# Designing a minibinder against an Aquincola outer membrane beta-barrel protein

Target sequence: MKKTAIAIATLAAALGAANASAQAYIGGGVSATRINVDCDGIQSCDKSDTGGKLYGGWGFGNGLSAELGYITFGKATASDSGASLDVKVHGFTVAAAYRAPIASSWGLTGRLGLASLKTKLSASAGGLSASDDERHTAPYFGVAADYAFTPALKLELSADFSRAKYDGEKAAVRSLGLGLRYDF

Starting binder sequence: PTLFKYIAKVFIRVLRKQLKEFKKYDPKKAEKYKKKLEKIIKKGNGDKQGVFDLRDLIMDVIPDDN

All structures and outcomes here are computed predictions, not laboratory measurements.

## Step 1: L3I and R13F

In the binder's first helix, L3 rests against target I42, A78, S79, D80 and L85, while R13 forms salt bridges with target D132 and E134. What happens with L3I and R13F?

The pair is disfavored by the calculation. I3 keeps most of the leucine's contacts, but F13 touches only D132. Losing a positive charge beside acidic residues is the likelier cause.

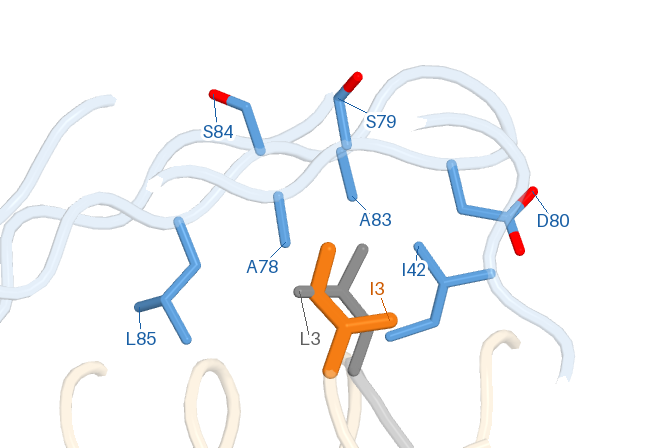
L3I near target I42, D80 and L85, with the old side chain gray, the new one orange and target residues blue. Only one of the repeated predictions is pictured each time, with dashes for its possible hydrogen bonds; the text counts only contacts that most of the models share.

## Step 2: P1G and K48F

Binder P1 has no steady target contact, and K48, in helix 3, only grazes target S81. Do P1G and K48F matter?

They are predicted to be harmless but bring no gain, so the starting design remains the template. G1 stays free, and F48 lies against S81, apparently adding little.

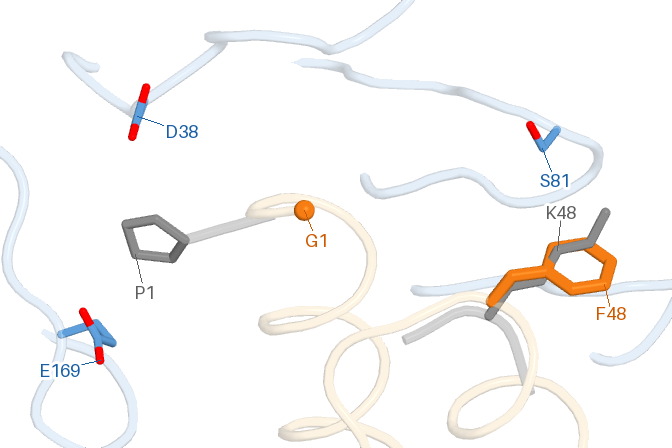
K48F and P1G with target D38, S81 and E169.

## Step 3: Y6L and F52Y

Y6, in helix 1, touches target L85 and E169, and F52, in helix 3, lies on target A125 and G126. How do Y6L and F52Y fare?

This design is more likely to bind, by the model, and becomes the template. L6 also reaches target L121, while Y52 hydrogen-bonds to the backbone of target S81 and G82. Binder T2 gains a hydrogen bond to target D38. A closer hydrophobic fit, the added hydroxyl or both could be responsible.

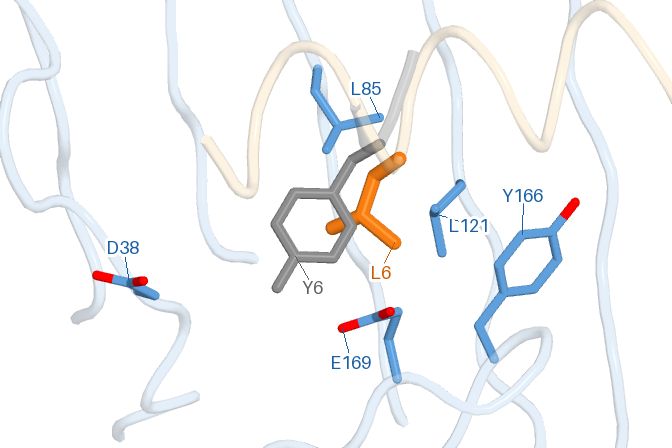
Y6L among target L85, L121, Y166 and E169.

## Step 4: P1D and L3F

Binder P1 now brushes target D40, and L3 still covers the patch from target I42 to L85. What comes of P1D and L3F?

The calculation finds little difference, and the template stays. D1 skims target I42. F3 extends onto target A83 and S84, but binder F4 and I7 lose contacts nearby, perhaps canceling the gain.

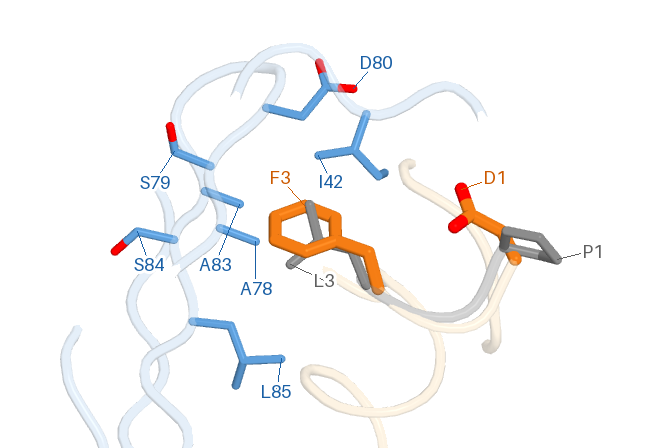
L3F and P1D beside target I42, A83, S84 and L85.

## Step 5: T2S, L3A and Y52I

Binder T2 bonds to target D38, L3 covers the I42 patch, and Y52 bonds to the target backbone at S81 and G82. What follows from T2S, L3A and Y52I?

The set is predicted to be severely damaging. S2 hardly meets D38, A3 trades its packing for a backbone hydrogen bond to D38, and I52 loses steady contact. The smaller side chains probably loosen both helices from the target.

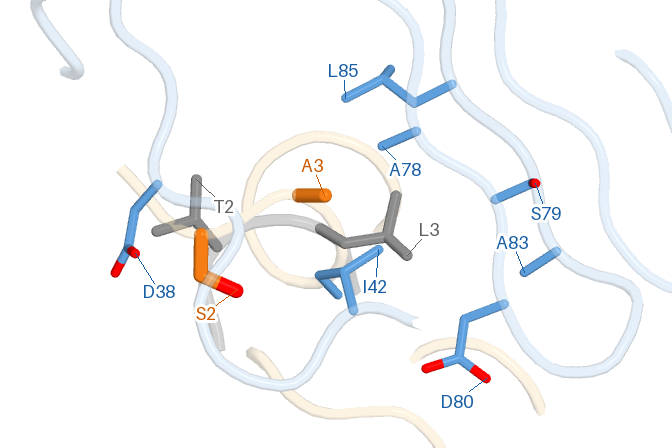
L3A and T2S near target D38, I42 and L85.

## Step 6: L3F, K43E and I62Q

Binder L3 sits on the I42 patch, whereas K43 in helix 2 and I62 in the tail make no steady target contact. What do L3F, K43E and I62Q do together?

They are computed to be favorable, and all three enter the template. F3 again spreads onto target A83 and S84, and binder R55 gains contact with target A125. E43 and Q62 remain off the interface. Since L3F gave no gain alongside P1D, the ring alone cannot be credited.

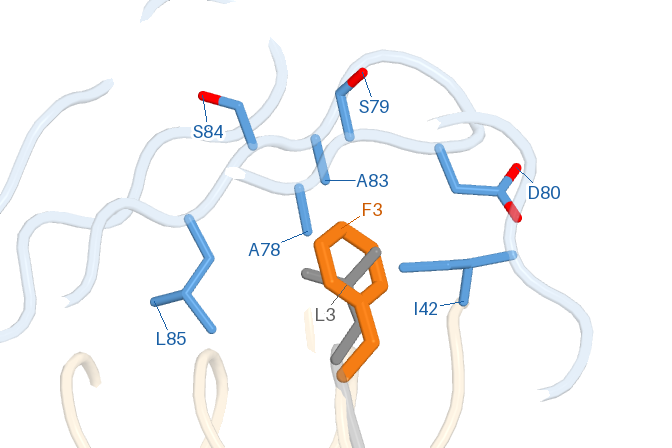
L3F against target I42, A78, A83, S84 and L85.

## Step 7: Q18E and K34R

Neither Q18 in binder helix 1 nor K34 in helix 2 steadily touches the target. Do Q18E and K34R shift the prediction?

Both are tolerated in the model, without improving on the template. The new residues also stay clear of the target, which probably explains the neutral result.

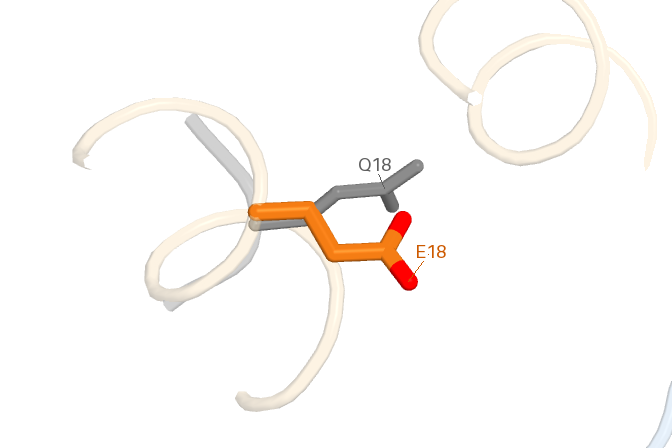
Q18E, with no target residue close enough to draw.

## Step 8: K5E, L6A and R13Q

Along helix 1, K5 pairs with target E169, L6 lies against target L85 and L121, and R13 bridges to target D132, E134 and D167. How does the template respond to K5E, L6A and R13Q?

It becomes far less likely to bind, by the model. E5 loses contact, A6 scarcely reaches the leucines, and Q13 keeps only a touch on D132. Charge pairing and hydrophobic packing fall away together, so either may be to blame.

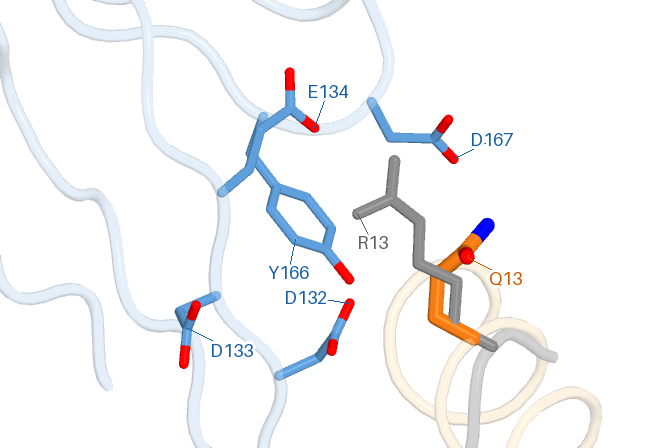
R13Q near target D132, E134, Y166 and D167.

## Step 9: T2N, F3A and F4L

At the start of helix 1, T2 bonds to target D38, F3 covers the I42 patch, and F4 grazes target D80 and S81. What is the effect of T2N, F3A and F4L?

The calculation strongly disfavors them. N2 loses the hydrogen bond, A3 retains only I42, and L4 remains peripheral. As in step 5, alanine leaves the patch largely uncovered, a plausible cause, though position 2 changes both times too.

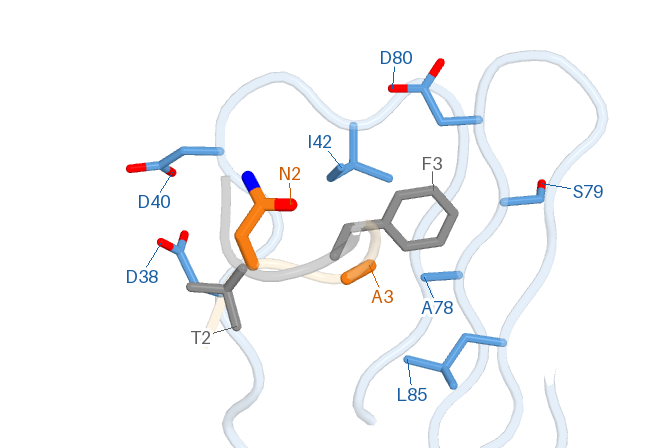
F3A and T2N with target D38, I42, D80 and L85.

## Step 10: K9H and F11M

Midway along helix 1, K9 forms a salt bridge and a backbone hydrogen bond with target D167, and F11 lies across target A123, S124, A125 and A130. How do K9H and F11M compare?

They are predicted to be very harmful. H9, probably uncharged, hydrogen-bonds to D167 without a salt bridge, and M11 only skims target A125 and L128. A broad ring may cover these small target residues better than a flexible chain.

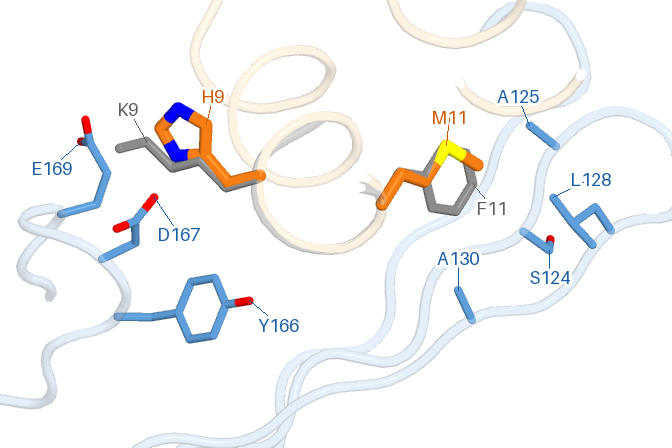
K9H and F11M near target A125, L128, A130 and D167.

## Step 11: F3E, V10L and R13N

Binder F3 covers the I42 patch, V10 nestles among target L121, A123, A130, S131 and Y166, and R13 pairs with the acidic cluster. Where do F3E, V10L and R13N lead?

The result is computed to be unfavorable. E3 bonds to the backbone of target D80 but brings like charges close. L10 loses A130 and Y166, and N13 offers only hydrogen bonds to target Y166 and D167. Poorer charge matching probably contributes.

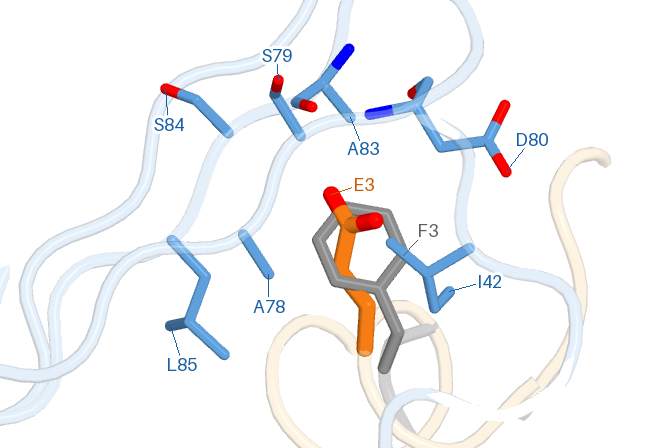
F3E beside target I42, D80 and L85.

## Step 12: F11L and R13Y

Binder F11 spans target A123 to A130, and R13 bridges to target D132, E134 and D167. What changes with F11L and R13Y?

Binding becomes less likely, by the model. L11 makes only glancing contact with target L128 and A130, Y13 touches only D132, and binder K17 loses its salt bridge to D132. Tyrosine seems to supply bulk where charge is needed, and leucine covers less than the ring did.

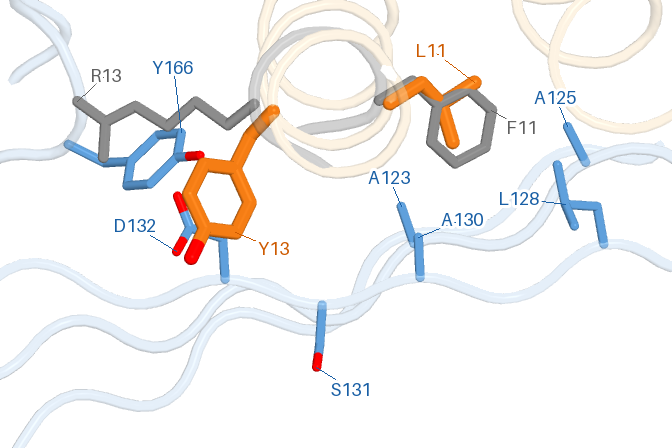
R13Y and F11L near target A123, A130, D132 and Y166.

## Step 13: K5E, L6I and K17L

In helix 1, K5 and K17 pair with target E169 and D132, respectively, and L6 touches target L85, L121 and E169. What results from K5E, L6I and K17L?

The model predicts heavy damage. E5 and L17 have no steady contact, and I6 keeps only L85. Removing positive charges from this acidic face probably hurts, and isoleucine's branching may shorten its reach.

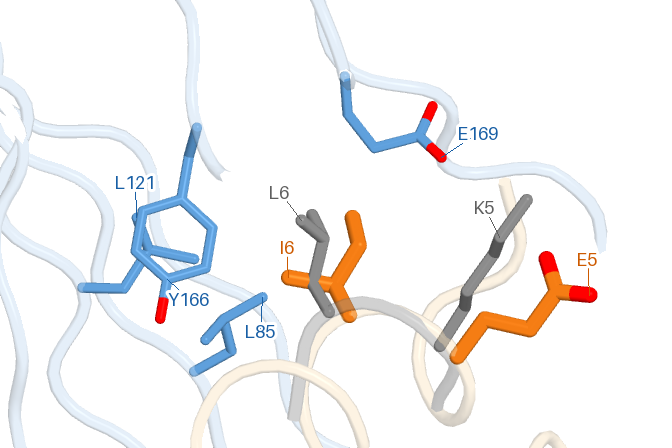
L6I and K5E with target L85, L121 and E169.

## Step 14: F3W, L6D and Y52W

Binder F3 and L6 both touch target L85, and Y52 bonds to the target backbone at S81 and G82. How are F3W, L6D and Y52W received?

They are computed to be highly unfavorable. W3 loses L85, and W52 rests on target A125 and G126 without the hydrogen bonds. D6 abandons the hydrophobic contacts and sits near target E169, where repulsion is a likely cost.

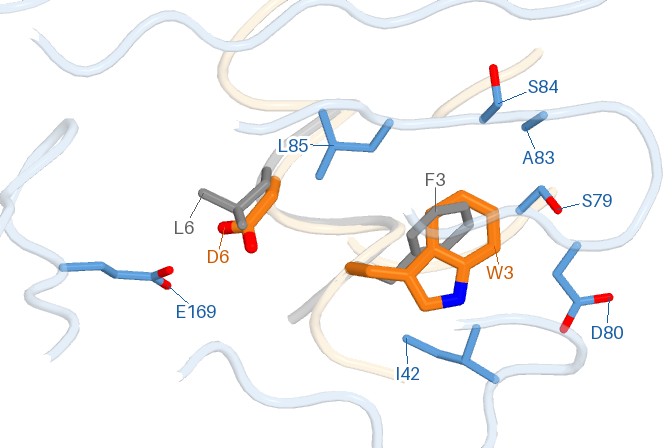
F3W and L6D near target I42, L85 and E169.

## Step 15: F4R, L6Y and V10I

On helix 1, F4 brushes target D80 and S81, while L6 and V10 share target L121. What do F4R, L6Y and V10I produce?

This variant is much less likely to bind, by the model, which cannot place it reliably on the target. No contacts are available to explain why. The starting design accommodated Y6, so tyrosine alone is an unconvincing explanation.

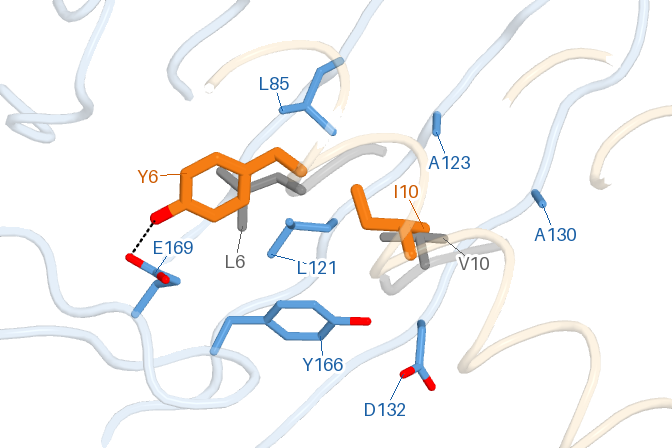
V10I and L6Y with target L85, L121, A123 and Y166.

## Step 16: K9H, V10M and I58Y

Binder K9 pairs with target D167, V10 sits between target L121 and Y166, and I58, in helix 3, touches target L128. What happens with K9H, V10M and I58Y?

The combination is strongly disfavored by the calculation. H9 again replaces the salt bridge with a hydrogen bond, M10 loses L121 and Y166, and Y58 keeps L128. The lost charge and a poorer fit at position 10 are both plausible causes.

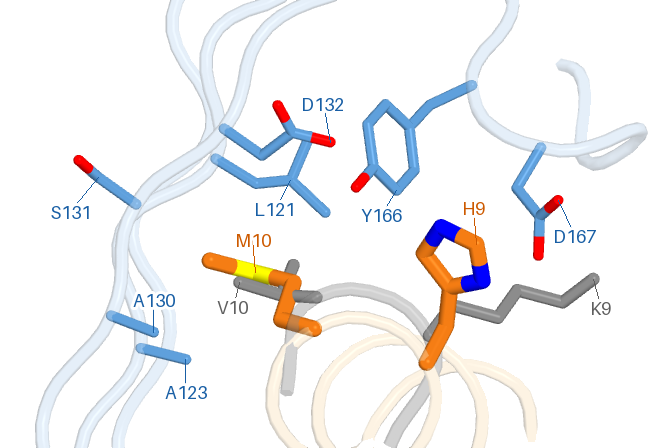
V10M and K9H near target L121, A123, Y166 and D167.

## The best design and what the target wants

The best design is the template from step 6, carrying L3F, Y6L, K43E, F52Y and I62Q. It is far more likely to bind than the start, by the model, and its interface is predicted with confidence.

Final binder sequence: PTFFKLIAKVFIRVLRKQLKEFKKYDPKKAEKYKKKLEKIIKEGNGDKQGVYDLRDLIMDVQPDDN

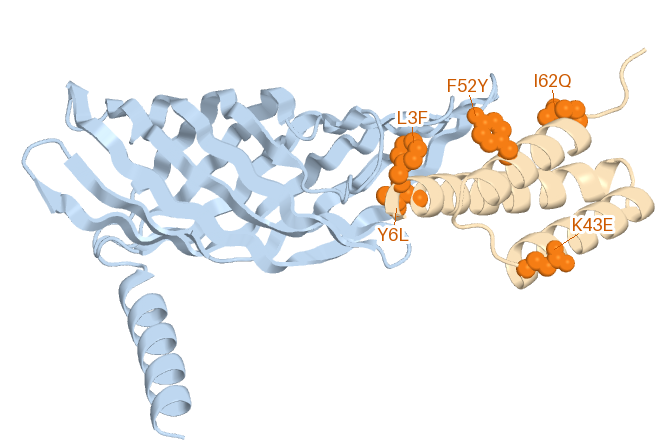
The final complex, with the target pale blue, the binder pale orange and side chains that differ from the start as orange spheres.

Because substitutions came in groups, preferences at single positions are inferences. The predictions favor a hydrophobic stripe on binder helix 1, laid across the target's strands: phenylalanine or leucine at 3, leucine at 6, compact valine at 10 and phenylalanine at 11. Beside it, they favor positive K5, K9, R13 and K17 facing target E169, D167, E134 and D132. Binder T2 and Y52 add hydrogen bonds to target D38 and the S81–G82 backbone, while R55 and I58 cover target L128.

The calculations argue against alanine or acidic residues at binder positions 3 and 6, larger side chains at 10, losing the ring at 11, replacing Y52, and neutralizing or reversing the positive charges. Binder positions 1, 18, 34, 43, 48 and 62 appear to leave more room for variation.